User: The target is bacterial dihydrofolate reductase: MNISLIAAMGKNRVIGKDNKMMWHLPLEFKHFKELTTGHCIVLGRKNYESIGRLLPNRTNIIVTRNKDYHVEGAIIVNSLEAAIDYAKTHDEKELFITGGGEIYRQALLKAKKIYLTEVDFDEPGDVYFPQIDETQYSIKKLKEEPASEKNPLAWKAYLLERR
The starting nanobody, numbered sequentially along its chain, is: QVQLVESGGALVQPGGSLRLSCAASGFTVSSGLMRWYRQAPGKEREWVAGMGYFEEPDSYEDSVKGRFTISRDDARNTVYLQMNSLKPEDTAVYYCNVVYRREYWGQGTQVTVSS

The two are predicted to dock like this:
Amino acid sequence: MNISLIAAMGKNRVIGKDNKMMWHLPLEFKHFKELTTGHCIVLGRKNYESIGRLLPNRTNIIVTRNKDYHVEGAIIVNSLEAAIDYAKTHDEKELFITGGGEIYRQALLKAKKIYLTEVDFDEPGDVYFPQIDETQYSIKKLKEEPASEKNPLAWKAYLLERR
Amino acid sequence: QVQLVESGGALVQPGGSLRLSCAASGFTVSSGLMRWYRQAPGKEREWVAGMGYFEEPDSYEDSVKGRFTISRDDARNTVYLQMNSLKPEDTAVYYCNVVYRREYWGQGTQVTVSS
Repeated sequence: MNISLIAAMGKNRVIGKDNKMMWHLPLEFKHFKELTTGHCIVLGRKNYESIGRLLPNRTNIIVTRNKDYHVEGAIIVNSLEAAIDYAKTHDEKELFITGGGEIYRQALLKAKKIYLTEVDFDEPGDVYFPQIDETQYSIKKLKEEPASEKNPLAWKAYLLERR
Repeated sequence: QVQLVESGGALVQPGGSLRLSCAASGFTVSSGLMRWYRQAPGKEREWVAGMGYFEEPDSYEDSVKGRFTISRDDARNTVYLQMNSLKPEDTAVYYCNVVYRREYWGQGTQVTVSS
């Protein structure tokens, strides 16, 4: 089973502020949906609560230390390792780590792939994607989208594969 | 520049109805993630309703489900909040909100439900 990170970040690596979406980029969300549909996804409790719902057509694995936490239709685990074990025992071929910042930091060295979108956004936030040593990865541009009415911030999506 | 201007707040009797409007400029409302919030005196601002986008339905806070309806008029570039069966607990300043290239807020409109 392969582990992949998937994230969209600003030019300053920002990924969130006040547990809220910092931008509205439907075409970038479509890219995320296309990559993750049919797979297990792993997200922290705060990240789930900021989304406010389960993502359909994916197995949602929520990481929390609160053993009484329950969401109908989700898999609740108490660690990243437990999420990985769940995905392995359920025949997952590619597990996606979808955030937030703490879960990305824990998973970084375990992941073979990083699907990373750089958004043309540099305002400060309170959650950031971990720094990456790019010399450890081959880098391929997958797509890009210029700024327009329906895509208010330009972005470029990359695949980073660990050498 | 993105601007949001709310209107339609008023004093109404319990059980009454109001329609709030949020006139938008600087972007097309269909391209933003449009939401309504409210803030009662002495309380934190709370989310009330949100327009769905892509395949998602419109969403509502539990205490307003079935009473409030969010809607959009693309020709007027305006978002509405239809509020029916109003209760004293609905008394608040109501704010229009959008996430587009960043988050923007309106100045708010006062709704008061009292006899």

Model: All structures and binding effects discussed here come from computation rather than measurement.

User: What does Y to L at position 100 do?

Model: Predicted affinity falls sharply. In the parent, the best design so far, Y100 of CDR3 forms a backbone-to-backbone hydrogen bond with target H24, hydrogen-bonds to the backbone of E149 and rests against P152. With leucine, no reliable binding mode emerges, probably because it lacks tyrosine's ring and hydroxyl.

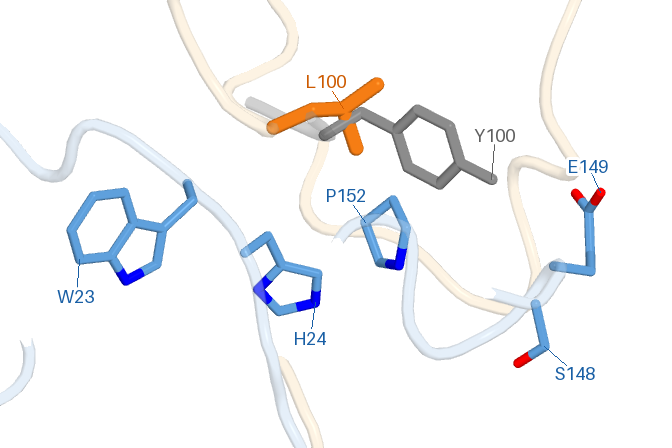
Y to L at position 100, overlaid on the parent's pose near W23, H24, S148, E149 and P152, with the old side chain gray, the new one orange and the target blue. Throughout, dashed lines are the polar contacts of just the one model drawn; only those that persist from model to model count as bonds in the text.

User: And Y to D at position 100?

Model: This is also expected to hurt badly, and the binder's placement becomes uncertain. Aspartate is polar but short, so it likely cannot replace the ring against target P152, and it brings negative charge near E149.

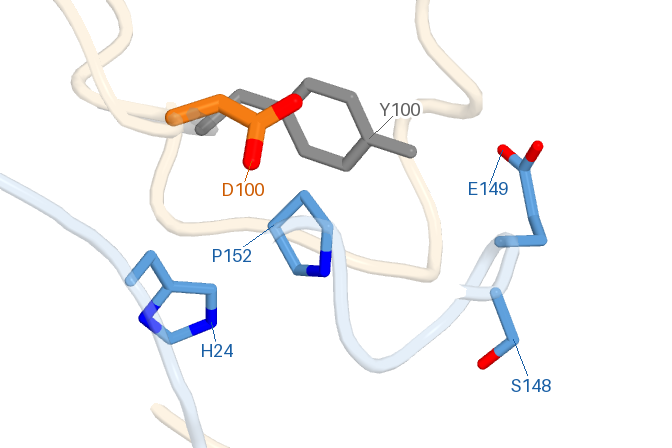
Y to D at position 100, overlaid on the parent's pose near target H24, E149 and P152.

User: What about R to H at position 102?

Model: The candidate is a far poorer predicted binder. The parent's R102, in CDR3, lies against target E123 and forms a salt bridge with it. Histidine is shorter and mostly uncharged, which may explain why no dependable pose remains.

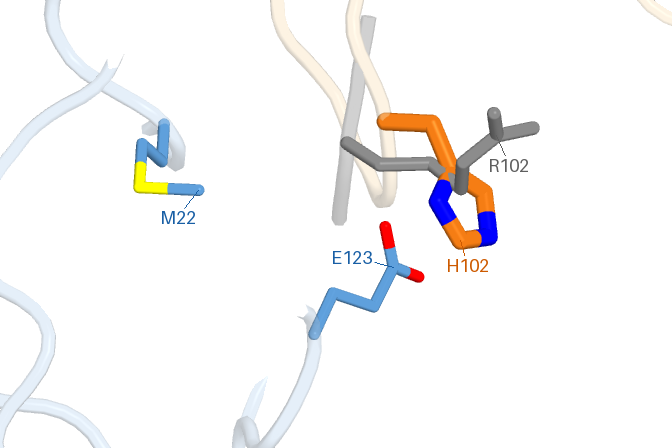
R to H at position 102, with target M22 and E123.

User: How does R to G at position 101 fare?

Model: Predicted affinity drops steeply, with no clear docking arrangement. The binder's R101 touches target P152 and L153, presumably through its long hydrocarbon stem. Glycine removes that surface and may also loosen CDR3.

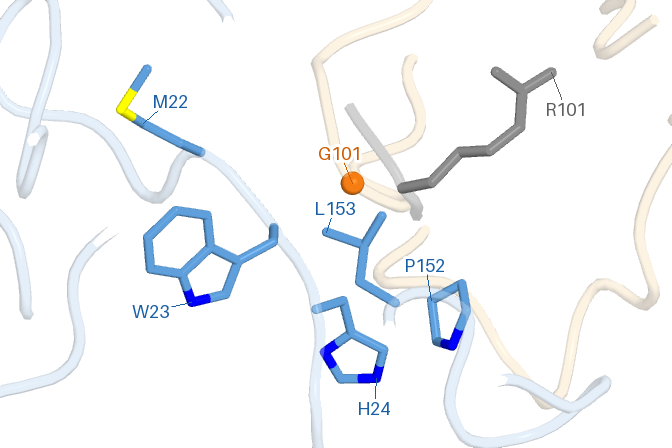
R to G at position 101, overlaid on the parent's pose near target H24, P152 and L153.

User: Suppose Y to L at position 53 comes with Y to I at position 100?

Model: The pair is expected to make a much weaker binder, without a settled pose. Both tyrosines meet target H24, Y53 from CDR2 and Y100 through its backbone. Their effects cannot be separated, though the result fits a need for tyrosine at 100.

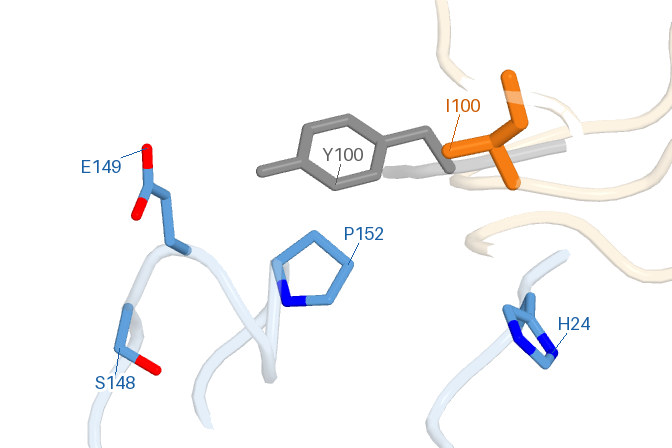
Y to I at position 100, with target H24, E149 and P152.

User: What about S to D at position 31 with Y to D at position 100?

Model: Predicted affinity again falls far below the parent's, and the pose is unresolved. The binder's S31, in CDR1, only grazes target H24, E149 and K150. Aspartate at 100 is already very damaging alone, so this says little about position 31.

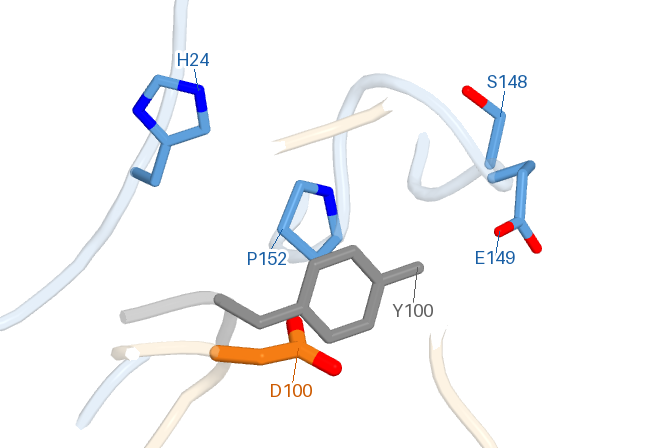
Y to D at position 100, overlaid on the parent's pose near target H24, E149 and P152.

User: And S to Y at position 31?

Model: Predicted affinity rises, and this candidate becomes the parent. Where serine only skims the surface, tyrosine lies against target E149 and K150. Its ring probably covers the hydrocarbon portions of these charged residues, turning a marginal contact into a useful one.

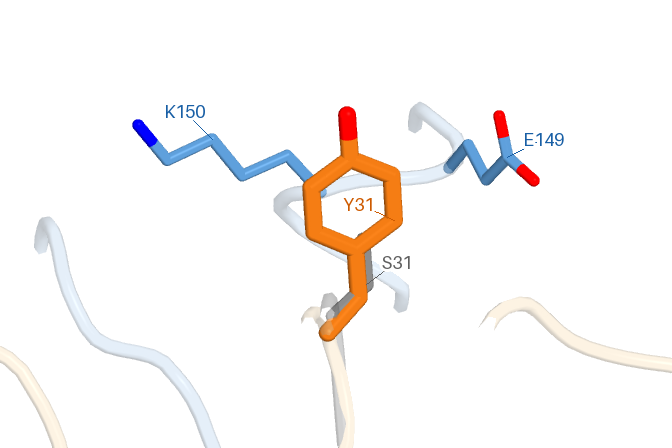
S to Y at position 31, with target E149 and K150.

User: What happens with L to S at position 33 and Y to T at position 53?

Model: Together they are expected to hurt greatly, so the parent with Y31 stays. The binder's L33 and Y53 both press against target H24, and with small polar replacements no convincing complex forms. Lost cover around H24 is a plausible cause, but neither substitution is tested alone.

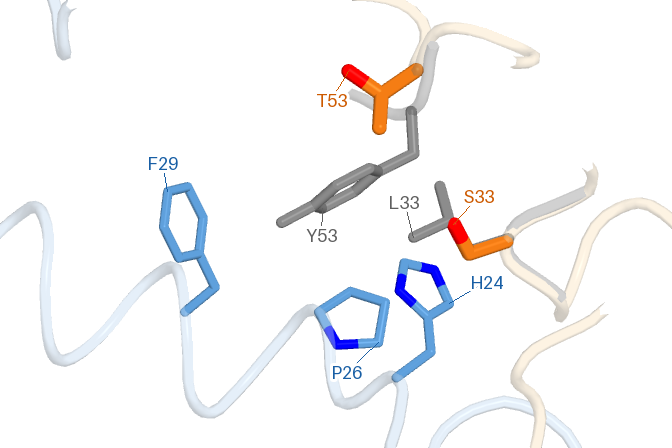
L to S at position 33 and Y to T at position 53, overlaid on the parent's pose near target H24, P26 and F29.

User: What does V to I at position 99 do?

Model: Predicted affinity is essentially unchanged, and valine is kept. The parent's V99, in CDR3, touches target W23, while isoleucine reaches H24 as well. A slightly larger branched hydrophobic residue seems to fit, but the added contact brings no evident benefit.

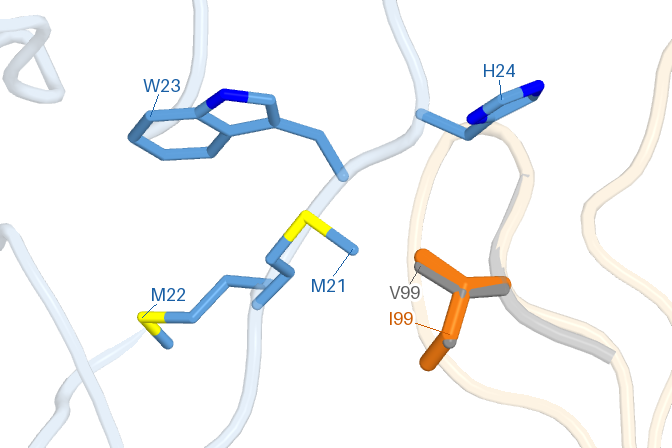
V to I at position 99, with target M21, M22, W23 and H24.

User: How about F to W at position 54?

Model: It is about as good a predicted binder as the parent, which remains in place. In CDR2, F54 sits against target P26 and F29. Tryptophan keeps P26 but trades F29 for K30, apparently an even exchange along this helix.

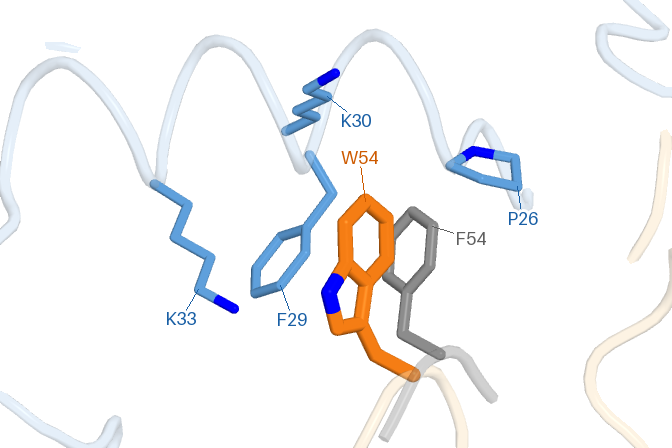
F to W at position 54, with target P26, F29, K30 and K33.

User: What about V to S at position 99 plus E to T at position 103?

Model: This is expected to be a far weaker binder. Serine gives up valine's contact with target W23 and only brushes M22. Threonine replaces the salt bridge to target K20 with hydrogen bonds to E123.

The binder shifts and finds new hydrogen bonds to target R53 and S148, but its L33 and Y100 lose their hold on H24, and its E56 loses a salt bridge to R53. The new bonds apparently do not compensate, and either substitution could be responsible.

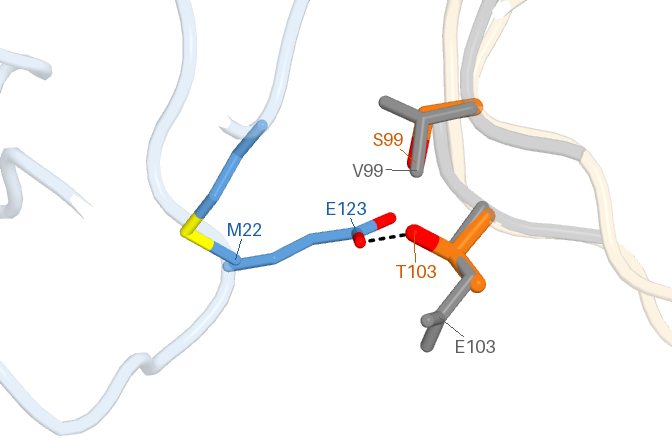
V to S at position 99 and E to T at position 103, with the parent overlaid on the new pose near target M22 and E123.

User: And F to Y at position 54 with E to W at position 56?

Model: The candidate is expected to be a stronger binder and becomes the parent, retaining Y31. Tyrosine keeps target P26 and F29, adds H24 and L25, and hydrogen-bonds to the L25 backbone. Tryptophan gives up glutamate's salt bridge to target R53 but lies against I51, R53 and L55 and hydrogen-bonds to the L54 backbone. Between them, the binder's E55 gains contact with target F29, K33 and P56.

Rings bearing hydrogen-bond donors plausibly suit this hydrophobic surface with accessible backbone, though the credit belongs to the pair.

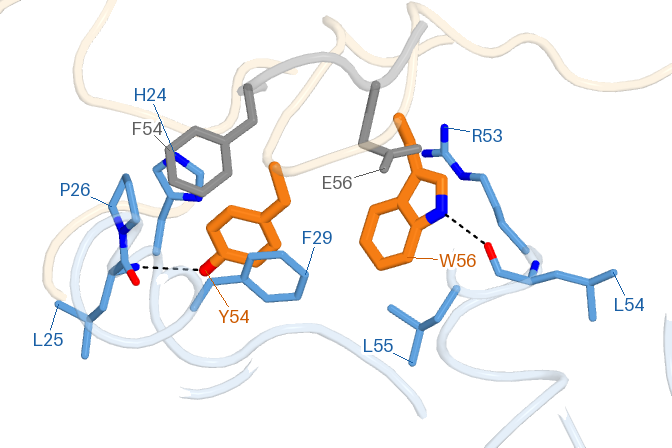
F to Y at position 54 and E to W at position 56, with the previous parent overlaid on the new pose near target H24, L25, F29, R53, L54 and L55.

User: What follows from Y to S at position 31 and W to D at position 56?

Model: Predicted affinity falls heavily, and no trustworthy pose is found. Serine undoes the earlier gain against target E149 and K150. Aspartate could in principle pair with target R53, but offers little surface for I51 and L55. Both losses may contribute.

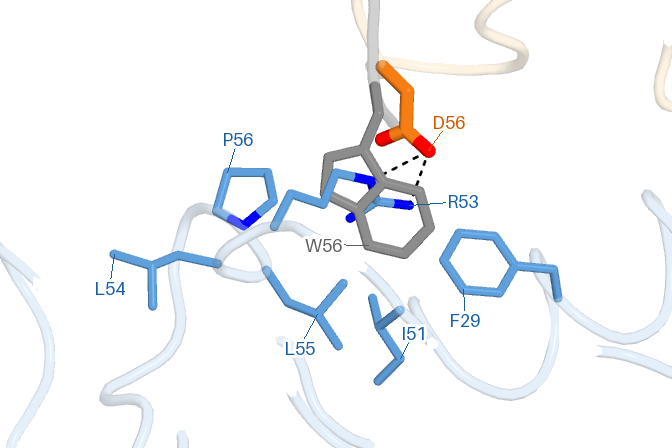
W to D at position 56, with target I51, R53, L54 and L55.

User: What about V to H at position 99?

Model: It is a poorer predicted binder, so valine stays. In this parent V99 touches target M21 and W23, whereas histidine meets M22 and F121. The binder shifts: its S30 gains a hydrogen bond to target H24, but its L33 moves from H24 to M22 and W23, and its W56 loses R53 and the L54 bond. A polar ring seems to fit less well than valine or isoleucine.

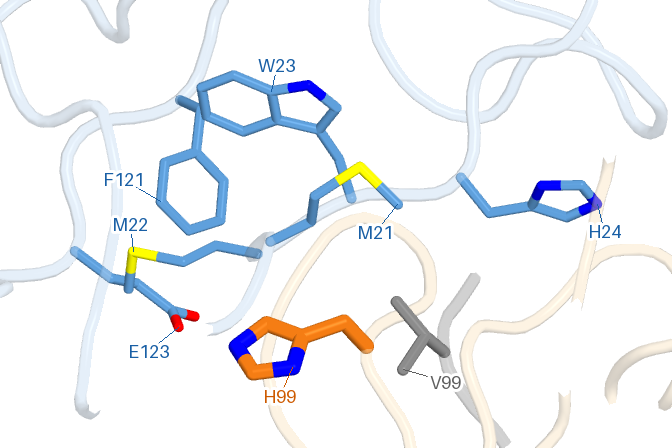
V to H at position 99, with target M21, M22, W23 and F121.

User: And Y to K at position 54?

Model: This is expected to hurt severely, and the parent is kept. Tyrosine spans target H24, L25, P26 and F29, while lysine makes no lasting contact. The binder repositions, gaining contacts with target K20, W23 and P26, but its E55 leaves P56 and its W56 loses R53 and the L54 bond. Since phenylalanine, tryptophan and tyrosine are all accommodated, the patch likely prefers a ring to a flexible, charged chain.

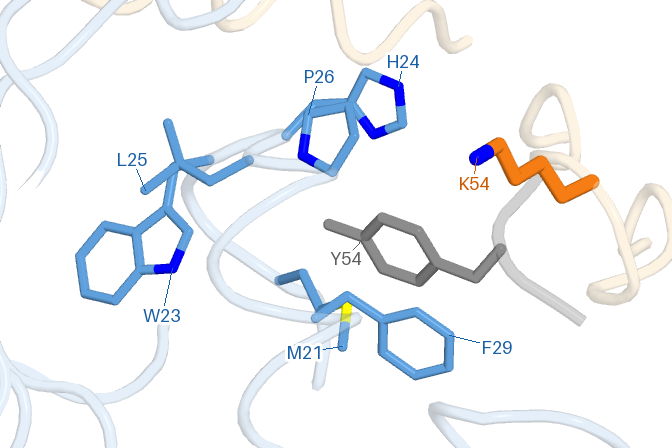
Y to K at position 54, with target H24, L25, P26 and F29.

User: Which design comes out best, and what does this target want?

Model: The best carries S to Y at position 31, F to Y at position 54 and E to W at position 56. It is a far better predicted binder than the start, with moderate confidence in its modelled interface.

Its sequence is: QVQLVESGGALVQPGGSLRLSCAASGFTVSYGLMRWYRQAPGKEREWVAGMGYYEWPDSYEDSVKGRFTISRDDARNTVYLQMNSLKPEDTAVYYCNVVYRREYWGQGTQVTVSS

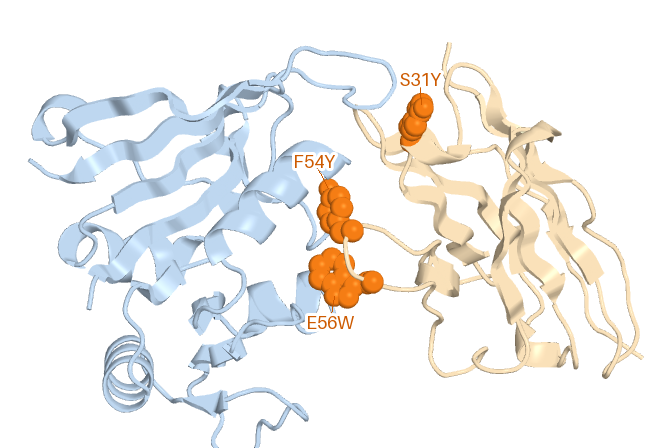
The final complex, with the target pale blue, the binder pale orange and side chains that differ from the start as orange spheres.

The predictions favor aromatic residues across the binder's loops: tyrosine at 31 against target E149 and K150, tyrosine at 100 by H24, E149 and P152, and the pairing of Y54 over P26 and F29 with W56 over I51, R53 and L55. They also favor valine or isoleucine at 99 beside target W23, arginine at 101 against P152 and L153, and arginine at 102 opposite E123. The binder's L33 and Y53 flank target H24, and its E55 forms salt bridges with K33 and R58, though their individual contributions are untested.

The predictions argue against leucine or aspartate at 100, glycine at 101, histidine at 99 or 102, lysine at 54, and small polar residues at both 33 and 53 or both 31 and 56.